# Binder substitutions against a Eubacteriales transposase/IS protein

The surface covered by the starting binder lay across strand residues of the target, a transposase/IS protein from Eubacteriales, and reached the helices and loops on either side. The binder was a 65-residue minibinder with two helices.

Target sequence: MEWIERMYNLIFLGPSGVGKTHLAVSLVYKAVELGYKVSFTSMDNLMHVLKTQEISRKSKGKINRILSSNLIIIDELGYLPITRDEANLLFQLISALHEQASLIITSNKGFEDWVELLGDPALTTAVLDRNILQM

Starting binder: SKREKELRSFLTKSDALQARQVKQHTAAVEAGDDKEAIKVFDEAAKTAREMFRAIAELSAVLRAQ

The two are predicted to dock like this:
């Protein structure tokens, strides 16, 4: 589990049915057993919480819990592309987690869909530079 | 281009490898073999990082065409 201490960011890709969510859930249990603070959420729920944090104490509380975590797991469930406004919200969260936590994203999209997504330089710069730099 | 074909081949093979690694991880967890589960997860994480680097490079190669 040294990659959590190194604050690596990981994205697991591939079609549904191969058990990536099951791998992520198993990791949550193991990380909690080892004493790490873990947050697990879907991308849709995360976007809702980020969009409502200024008007909902419940949403603000959920964001604060994420910001205090050692490991954050986002189960994307295959909803891409995100809007530019949503990418900005995600970037703000990733920046706030910089050097404090590890981020794991699971996606049911294949690598071809991600090649197309990374063709948008604004999204690539905002979301993926941290993943490349921590390699 | 030759590089595009190399990256697509690597990604196809790596996707299959990751699918096997996920199944191996599930089997290790069900058997209660924590040492094997950690080992297989570390291998899957390495594969995921290599795949993402290849995806980023393939995207850049395609933009240059």

All structures and effects on binding were computed, and none was measured. Each variant was built on, and compared with, the best design so far, called the template. Substitutions always belong to the binder, and the residues they touch belong to the target.

Variant 1. The first variant combined p.Arg8Tyr, p.Leu11Asn, p.Val22Met and p.Phe52Ser. Arg8 had grazed target Phe111 and Glu112, while Leu11 lay against Phe111, Val22 against Gly19, and Phe52 against Ile11 and Trp114. It ranked far worse, with no reliable placement on the target. Replacing two hydrophobic contacts with small polar groups probably contributed.

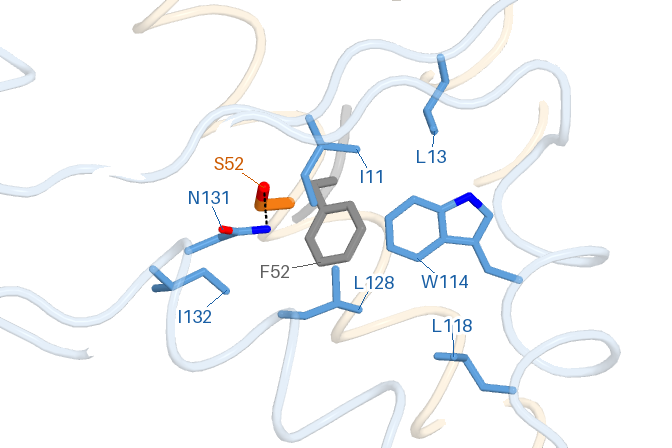
The p.Phe52Ser site near target Ile11, Leu13 and Trp114, with the old side chain gray, the new one orange and target residues blue. These views use one predicted model apiece and draw its polar contacts as dashes; only those that persist from model to model count as bonds in the text.

Variant 2. Ala48, in helix 2, rested on target Phe12 and was changed alone by p.Ala48Ile. This was computed to be strongly unfavorable, and the binding mode became uncertain. There was probably too little room for isoleucine so close to the target strand.

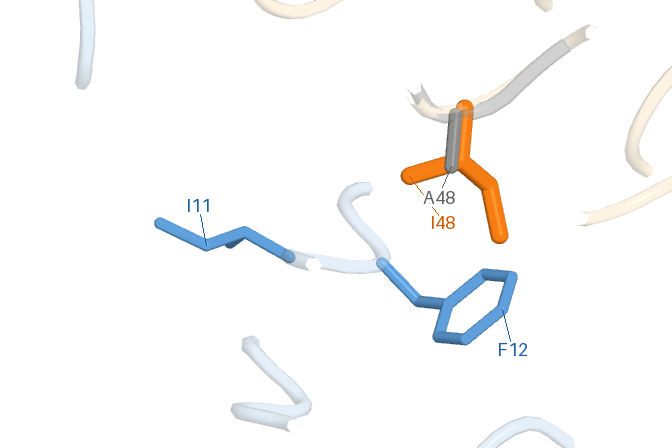
The p.Ala48Ile variant laid onto the template's pose, beside target Ile11 and Phe12.

Variant 3. Two helix 2 arginines were replaced through p.Arg49His and p.Arg53Pro. Arg49 had touched target Tyr8, Leu10 and Met135, hydrogen-bonding to the last one's backbone, whereas Arg53 only brushed Met135. The pair ranked better and became the template. His49 retained only Tyr8, and Pro53 had no consistent partner, but binder Gln18 gained a hydrogen bond to the target Ile11 backbone. Proline usually strains a helix, so a shift in the binder's seating may have been involved.

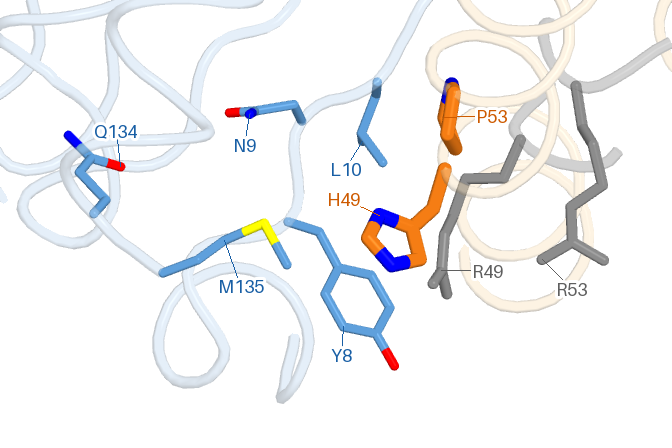
Substitutions p.Arg49His and p.Arg53Pro near target Tyr8, Leu10 and Met135.

Variant 4. Next came p.Val22Ala, p.Ala44Leu, p.Met51Gln and p.Leu58Ile. Val22 had covered target Val18, Gly19 and Lys20, and Leu58 met Val115. Ala44 lightly touched Phe12, as Met51 did Ile11 and Leu13. The result ranked far worse and yielded no trustworthy complex. Lost hydrophobic surface at positions 22 and 51 was one possible cause.

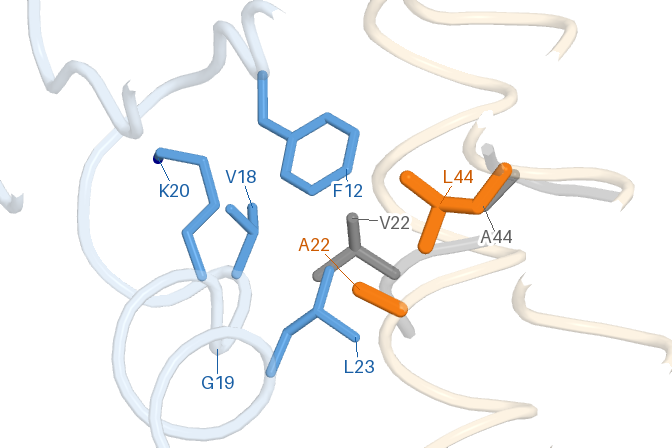
Substitutions p.Val22Ala and p.Ala44Leu near target Phe12, Gly19 and Lys20.

Variant 5. Aromatic rings were introduced by p.Ala44Tyr and p.His49Phe, where alanine had skimmed target Phe12 and histidine had leaned on Tyr8. The combination was computed to be unfavorable. Tyr44 reached Phe12 and Leu23, and Phe49 added Leu10, but binder Gln18 lost both hydrogen bonds to the target backbone. The added bulk may have displaced helix 1.

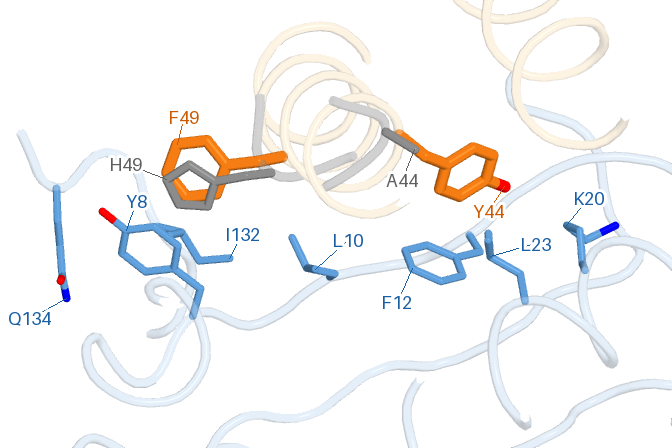
Substitutions p.Ala44Tyr and p.His49Phe among target Tyr8, Leu10, Phe12 and Leu23.

Variant 6. This variant carried p.Ile55Val and p.Arg63Asp. Ile55 had nestled among target Ile11, Phe111, Trp114 and Val115, while Arg63 touched Pro121 and hydrogen-bonded to the Gly119 backbone. It ranked far worse, without a dependable pose. Valine may have underfilled the hydrophobic patch, and aspartate could not donate arginine's hydrogen bond.

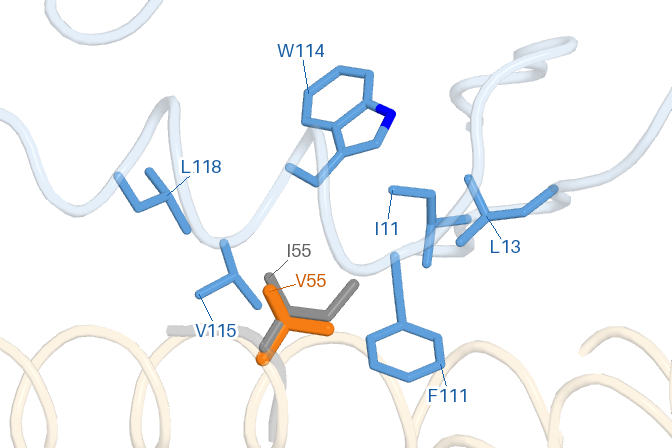
The p.Ile55Val site laid onto the template's pose, near target Phe111, Trp114 and Val115.

Variant 7. Helix 1 received p.Gln18Phe and p.Thr26Arg. Gln18 had lain on target Phe12 and hydrogen-bonded to the backbone of Ile11 and Leu13, while Thr26 only grazed Val18 and Gly19. The computed effect was strongly unfavorable, leaving the binder's position unresolved. A phenyl ring cannot replace the amide's hydrogen bonds, which was the likelier problem.

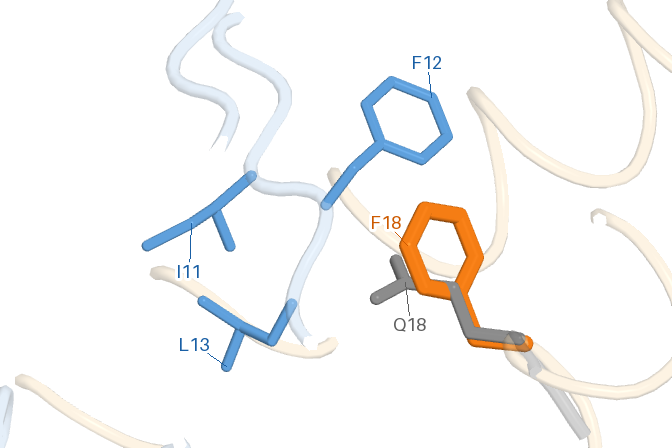
The p.Gln18Phe site laid onto the template's pose, beside target Ile11, Phe12 and Leu13.

Variant 8. Here p.Arg8Trp, p.Leu11Glu, p.Phe41Leu and p.Ala44Glu came together. Arg8 had formed a salt bridge with target Glu112, Leu11 touched Phe111, Phe41 spanned Trp3, Phe12, Leu23 and Leu27, and Ala44 brushed Phe12. The variant ranked far worse and had no convincing docked arrangement. Placing two carboxylates against aromatic surface was plausibly costly, as was removing the salt bridge.

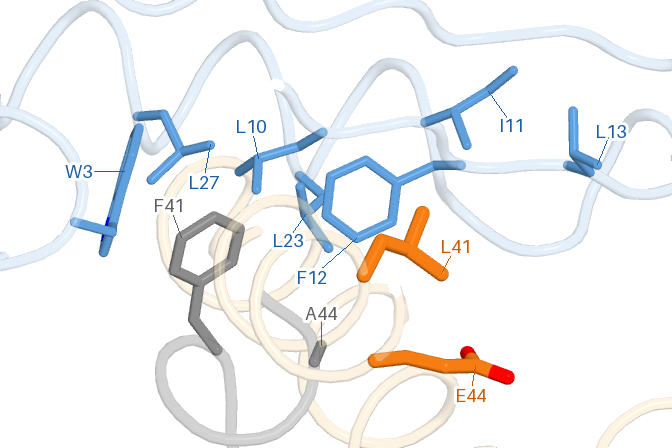
Substitutions p.Phe41Leu and p.Ala44Glu laid onto the template's pose, near target Trp3, Phe12, Leu23 and Leu27.

Variant 9. With p.His49Arg, the histidine on target Tyr8 reverted to the starting residue. The reversion ranked worse. Arg49 reached both Tyr8 and Met135, but binder Ile55 lost target Ile11. Histidine therefore suited this template better, perhaps because it let helix 2 settle differently.

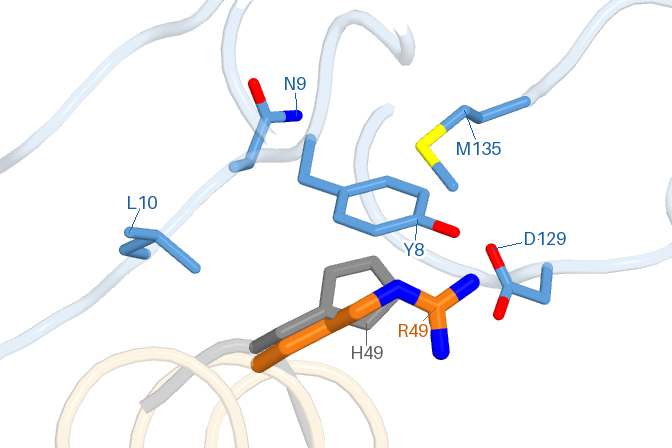
Substitution p.His49Arg near target Tyr8 and Met135.

Variant 10. Met51, in marginal contact with target Ile11 and Leu13, was exchanged through p.Met51Leu. This was computed to be favorable, and the variant became the template. Leu51 sat against Ile11, which binder Ile55 no longer touched. Binder Phe52 gained target Phe91, and binder Asp34 formed a salt bridge with Lys30. The less flexible leucine probably fitted this aliphatic surface more snugly.

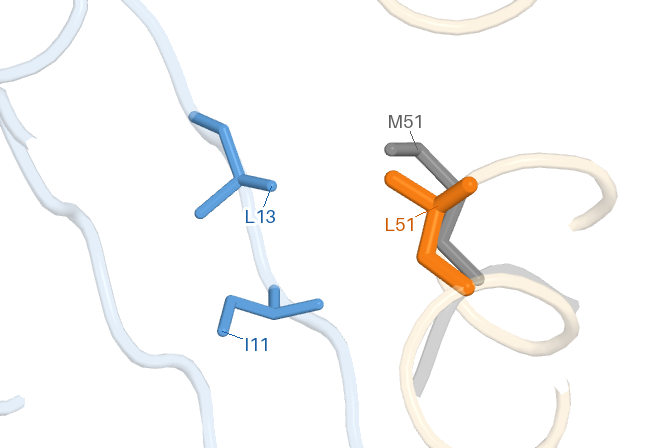
Substitution p.Met51Leu beside target Ile11 and Leu13.

Variant 11. The substitutions were p.Thr26Ile, p.Asp42Asn, p.Ala44Leu and p.Ala48His. Thr26 had skimmed target His22, Asp42 hydrogen-bonded to Trp3, and both alanines rested on Phe12, with Ala48 also on Leu10. The set ranked far worse, and no credible pose emerged. Crowding at position 48 would agree with variant 2, although the other changes may have contributed.

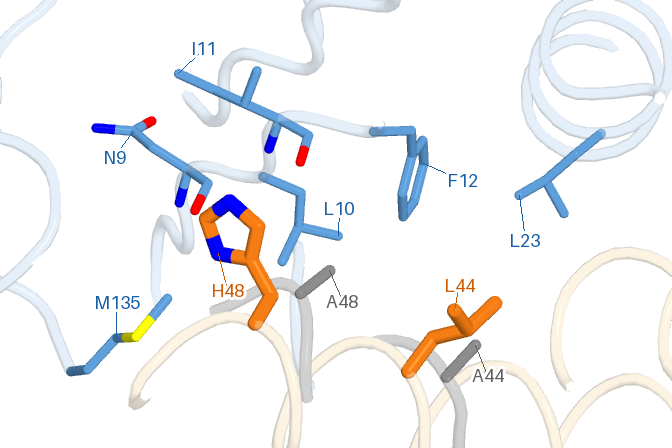
Substitutions p.Ala48His and p.Ala44Leu near target Leu10 and Phe12.

Variant 12. This variant joined p.His25Leu, p.Gly32Asp, p.Ala48Thr and p.His49Arg. His25 had touched target Leu23, Ala48 Leu10 and Phe12, and His49 Tyr8, while Gly32, in the loop, had no regular partner. It ranked better, and all four passed into the template. Leu25 kept Leu23, Asp32 took over the Lys30 salt bridge from binder Asp34, and Arg49 met Met135. Thr48 touched Leu10 and Ile11 and hydrogen-bonded to the Ile11 backbone, suggesting that a compact polar group suited this tight site. Since arginine alone had ranked worse, the gain probably came from its companions.

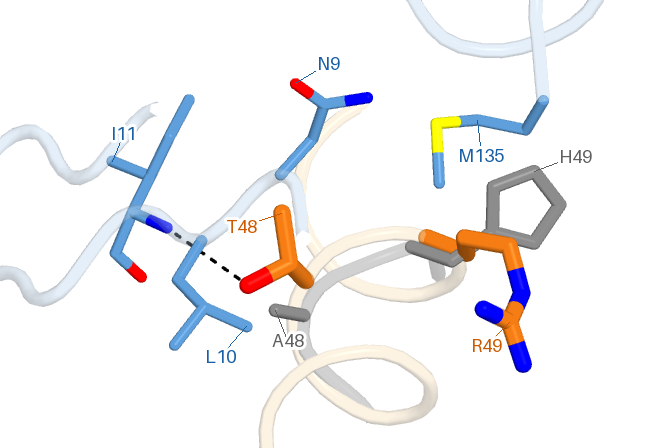
Substitutions p.Ala48Thr and p.His49Arg near target Leu10, Ile11 and Met135, with the old binder laid onto the new pose.

Variant 13. Two aspartates were replaced through p.Asp15Tyr and p.Asp42Met. Asp15 had lain on target Phe111, and Asp42 both touched and hydrogen-bonded to Tyr8. The pair was computed to be strongly unfavorable. Tyr15 gained Leu13, Gly14 and Gly110, plus hydrogen bonds to the Lys109 and Phe111 backbone. Met42 kept Tyr8 without the hydrogen bond, and binder Leu51 lost target Leu13. The contacts did not readily explain so large a drop.

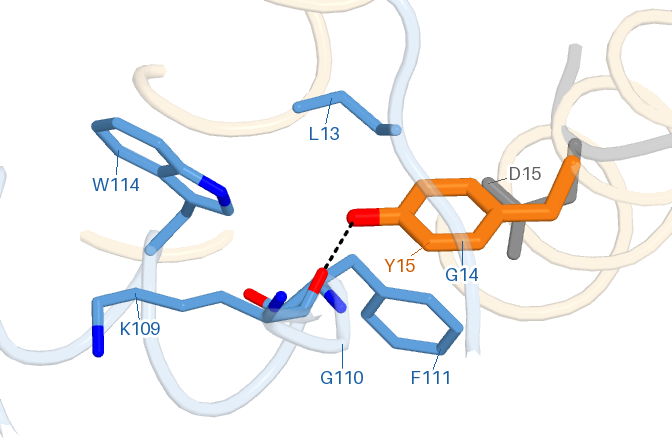
Substitution p.Asp15Tyr near target Leu13, Gly14, Lys109, Gly110 and Phe111.

Variant 14. In p.Leu25Val and p.Leu62Phe, one leucine had met target Leu23 and the other had grazed Val115. The variant ranked worse. Both new residues touched those same partners, but binder Phe52 lost target Val127, and binder Ser59 lost its hydrogen bond to the Gly119 backbone. The larger ring may have nudged the end of helix 2.

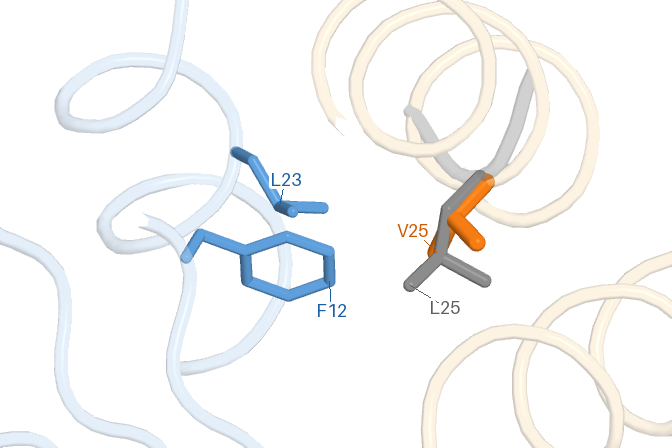
Substitution p.Leu25Val beside target Phe12 and Leu23.

Variant 15. Helix 2 received p.Phe41Met and p.Pro53Lys. Phe41 had contacted target Trp3, Tyr8 and Leu10, and Pro53 by then touched Leu128. Computed to be favorable, the pair entered the template. Met41 retained Trp3 and Tyr8, Lys53 lay against Thr125, and binder Phe52 gained Leu13 and Phe91 while losing Val127. Methionine's flexibility or a more regular helix without proline could have helped.

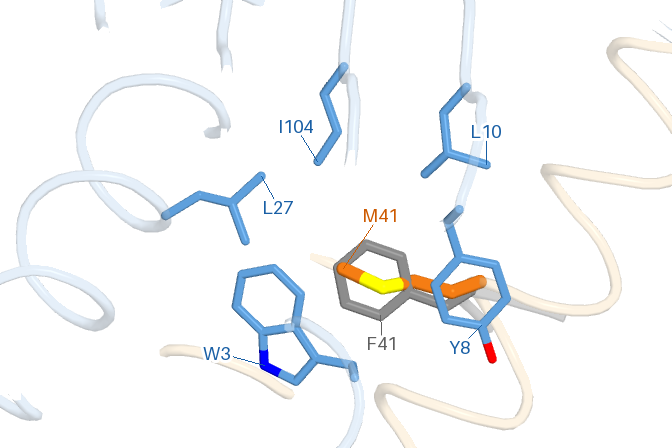
Substitution p.Phe41Met near target Trp3, Tyr8 and Leu10.

Variant 16. The conservative changes p.Asp34Glu and p.Thr48Ser were combined. Asp34 had touched target Met1, while Thr48 met Leu10 and Ile11 and hydrogen-bonded to the Ile11 backbone. The variant ranked far worse. Ser48 preserved that bond but lost the packing, and Glu34 bonded to the backbone of Met1, Glu2 and Trp3 while approaching Glu2's negative charge. The missing methyl group, charge repulsion or both may have been responsible.

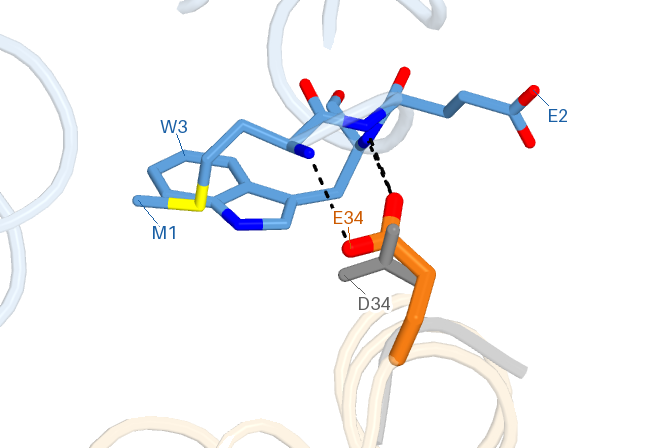
Substitution p.Asp34Glu beside target Met1, Glu2 and Trp3.

Variant 15 was the best design overall, ranking far better than the start with a confidently predicted interface. Its net changes were p.His25Leu, p.Gly32Asp, p.Phe41Met, p.Ala48Thr, p.Met51Leu and p.Arg53Lys.

Final binder: SKREKELRSFLTKSDALQARQVKQLTAAVEADDDKEAIKVMDEAAKTTRELFKAIAELSAVLRAQ

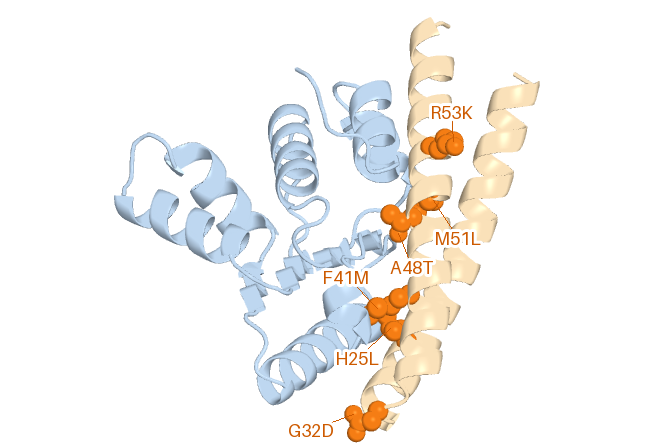
The whole final complex, with the target pale blue, the binder pale orange and side chains that differ from the start as orange spheres.

The predictions favored a binder that covered the target's Leu10 to Leu13 stretch with hydrophobic groups while hydrogen-bonding to its backbone. Binder Gln18 and Thr48 supplied those bonds, and Leu51, supported by a single substitution, supplied packing. Large hydrophobic residues at binder positions 52 and 55 covered the region around target Trp114, with Leu11 and Leu58 on neighboring Phe111 and Val115. On the other flank, the favored design placed binder Val22 and Leu25 on target Leu23, Met41 on Trp3 and Tyr8, and an acidic Asp32 beside Lys30.

The predictions disfavored isoleucine at binder position 48. Less certainly, because these changes came in groups, they disfavored enlarging Ala44, replacing Gln18 with a ring, shrinking Thr48 to serine, making hydrophobic contact residues smaller or polar, and extending an acid toward target Glu2. Extra contacts were no guarantee of stronger predicted binding.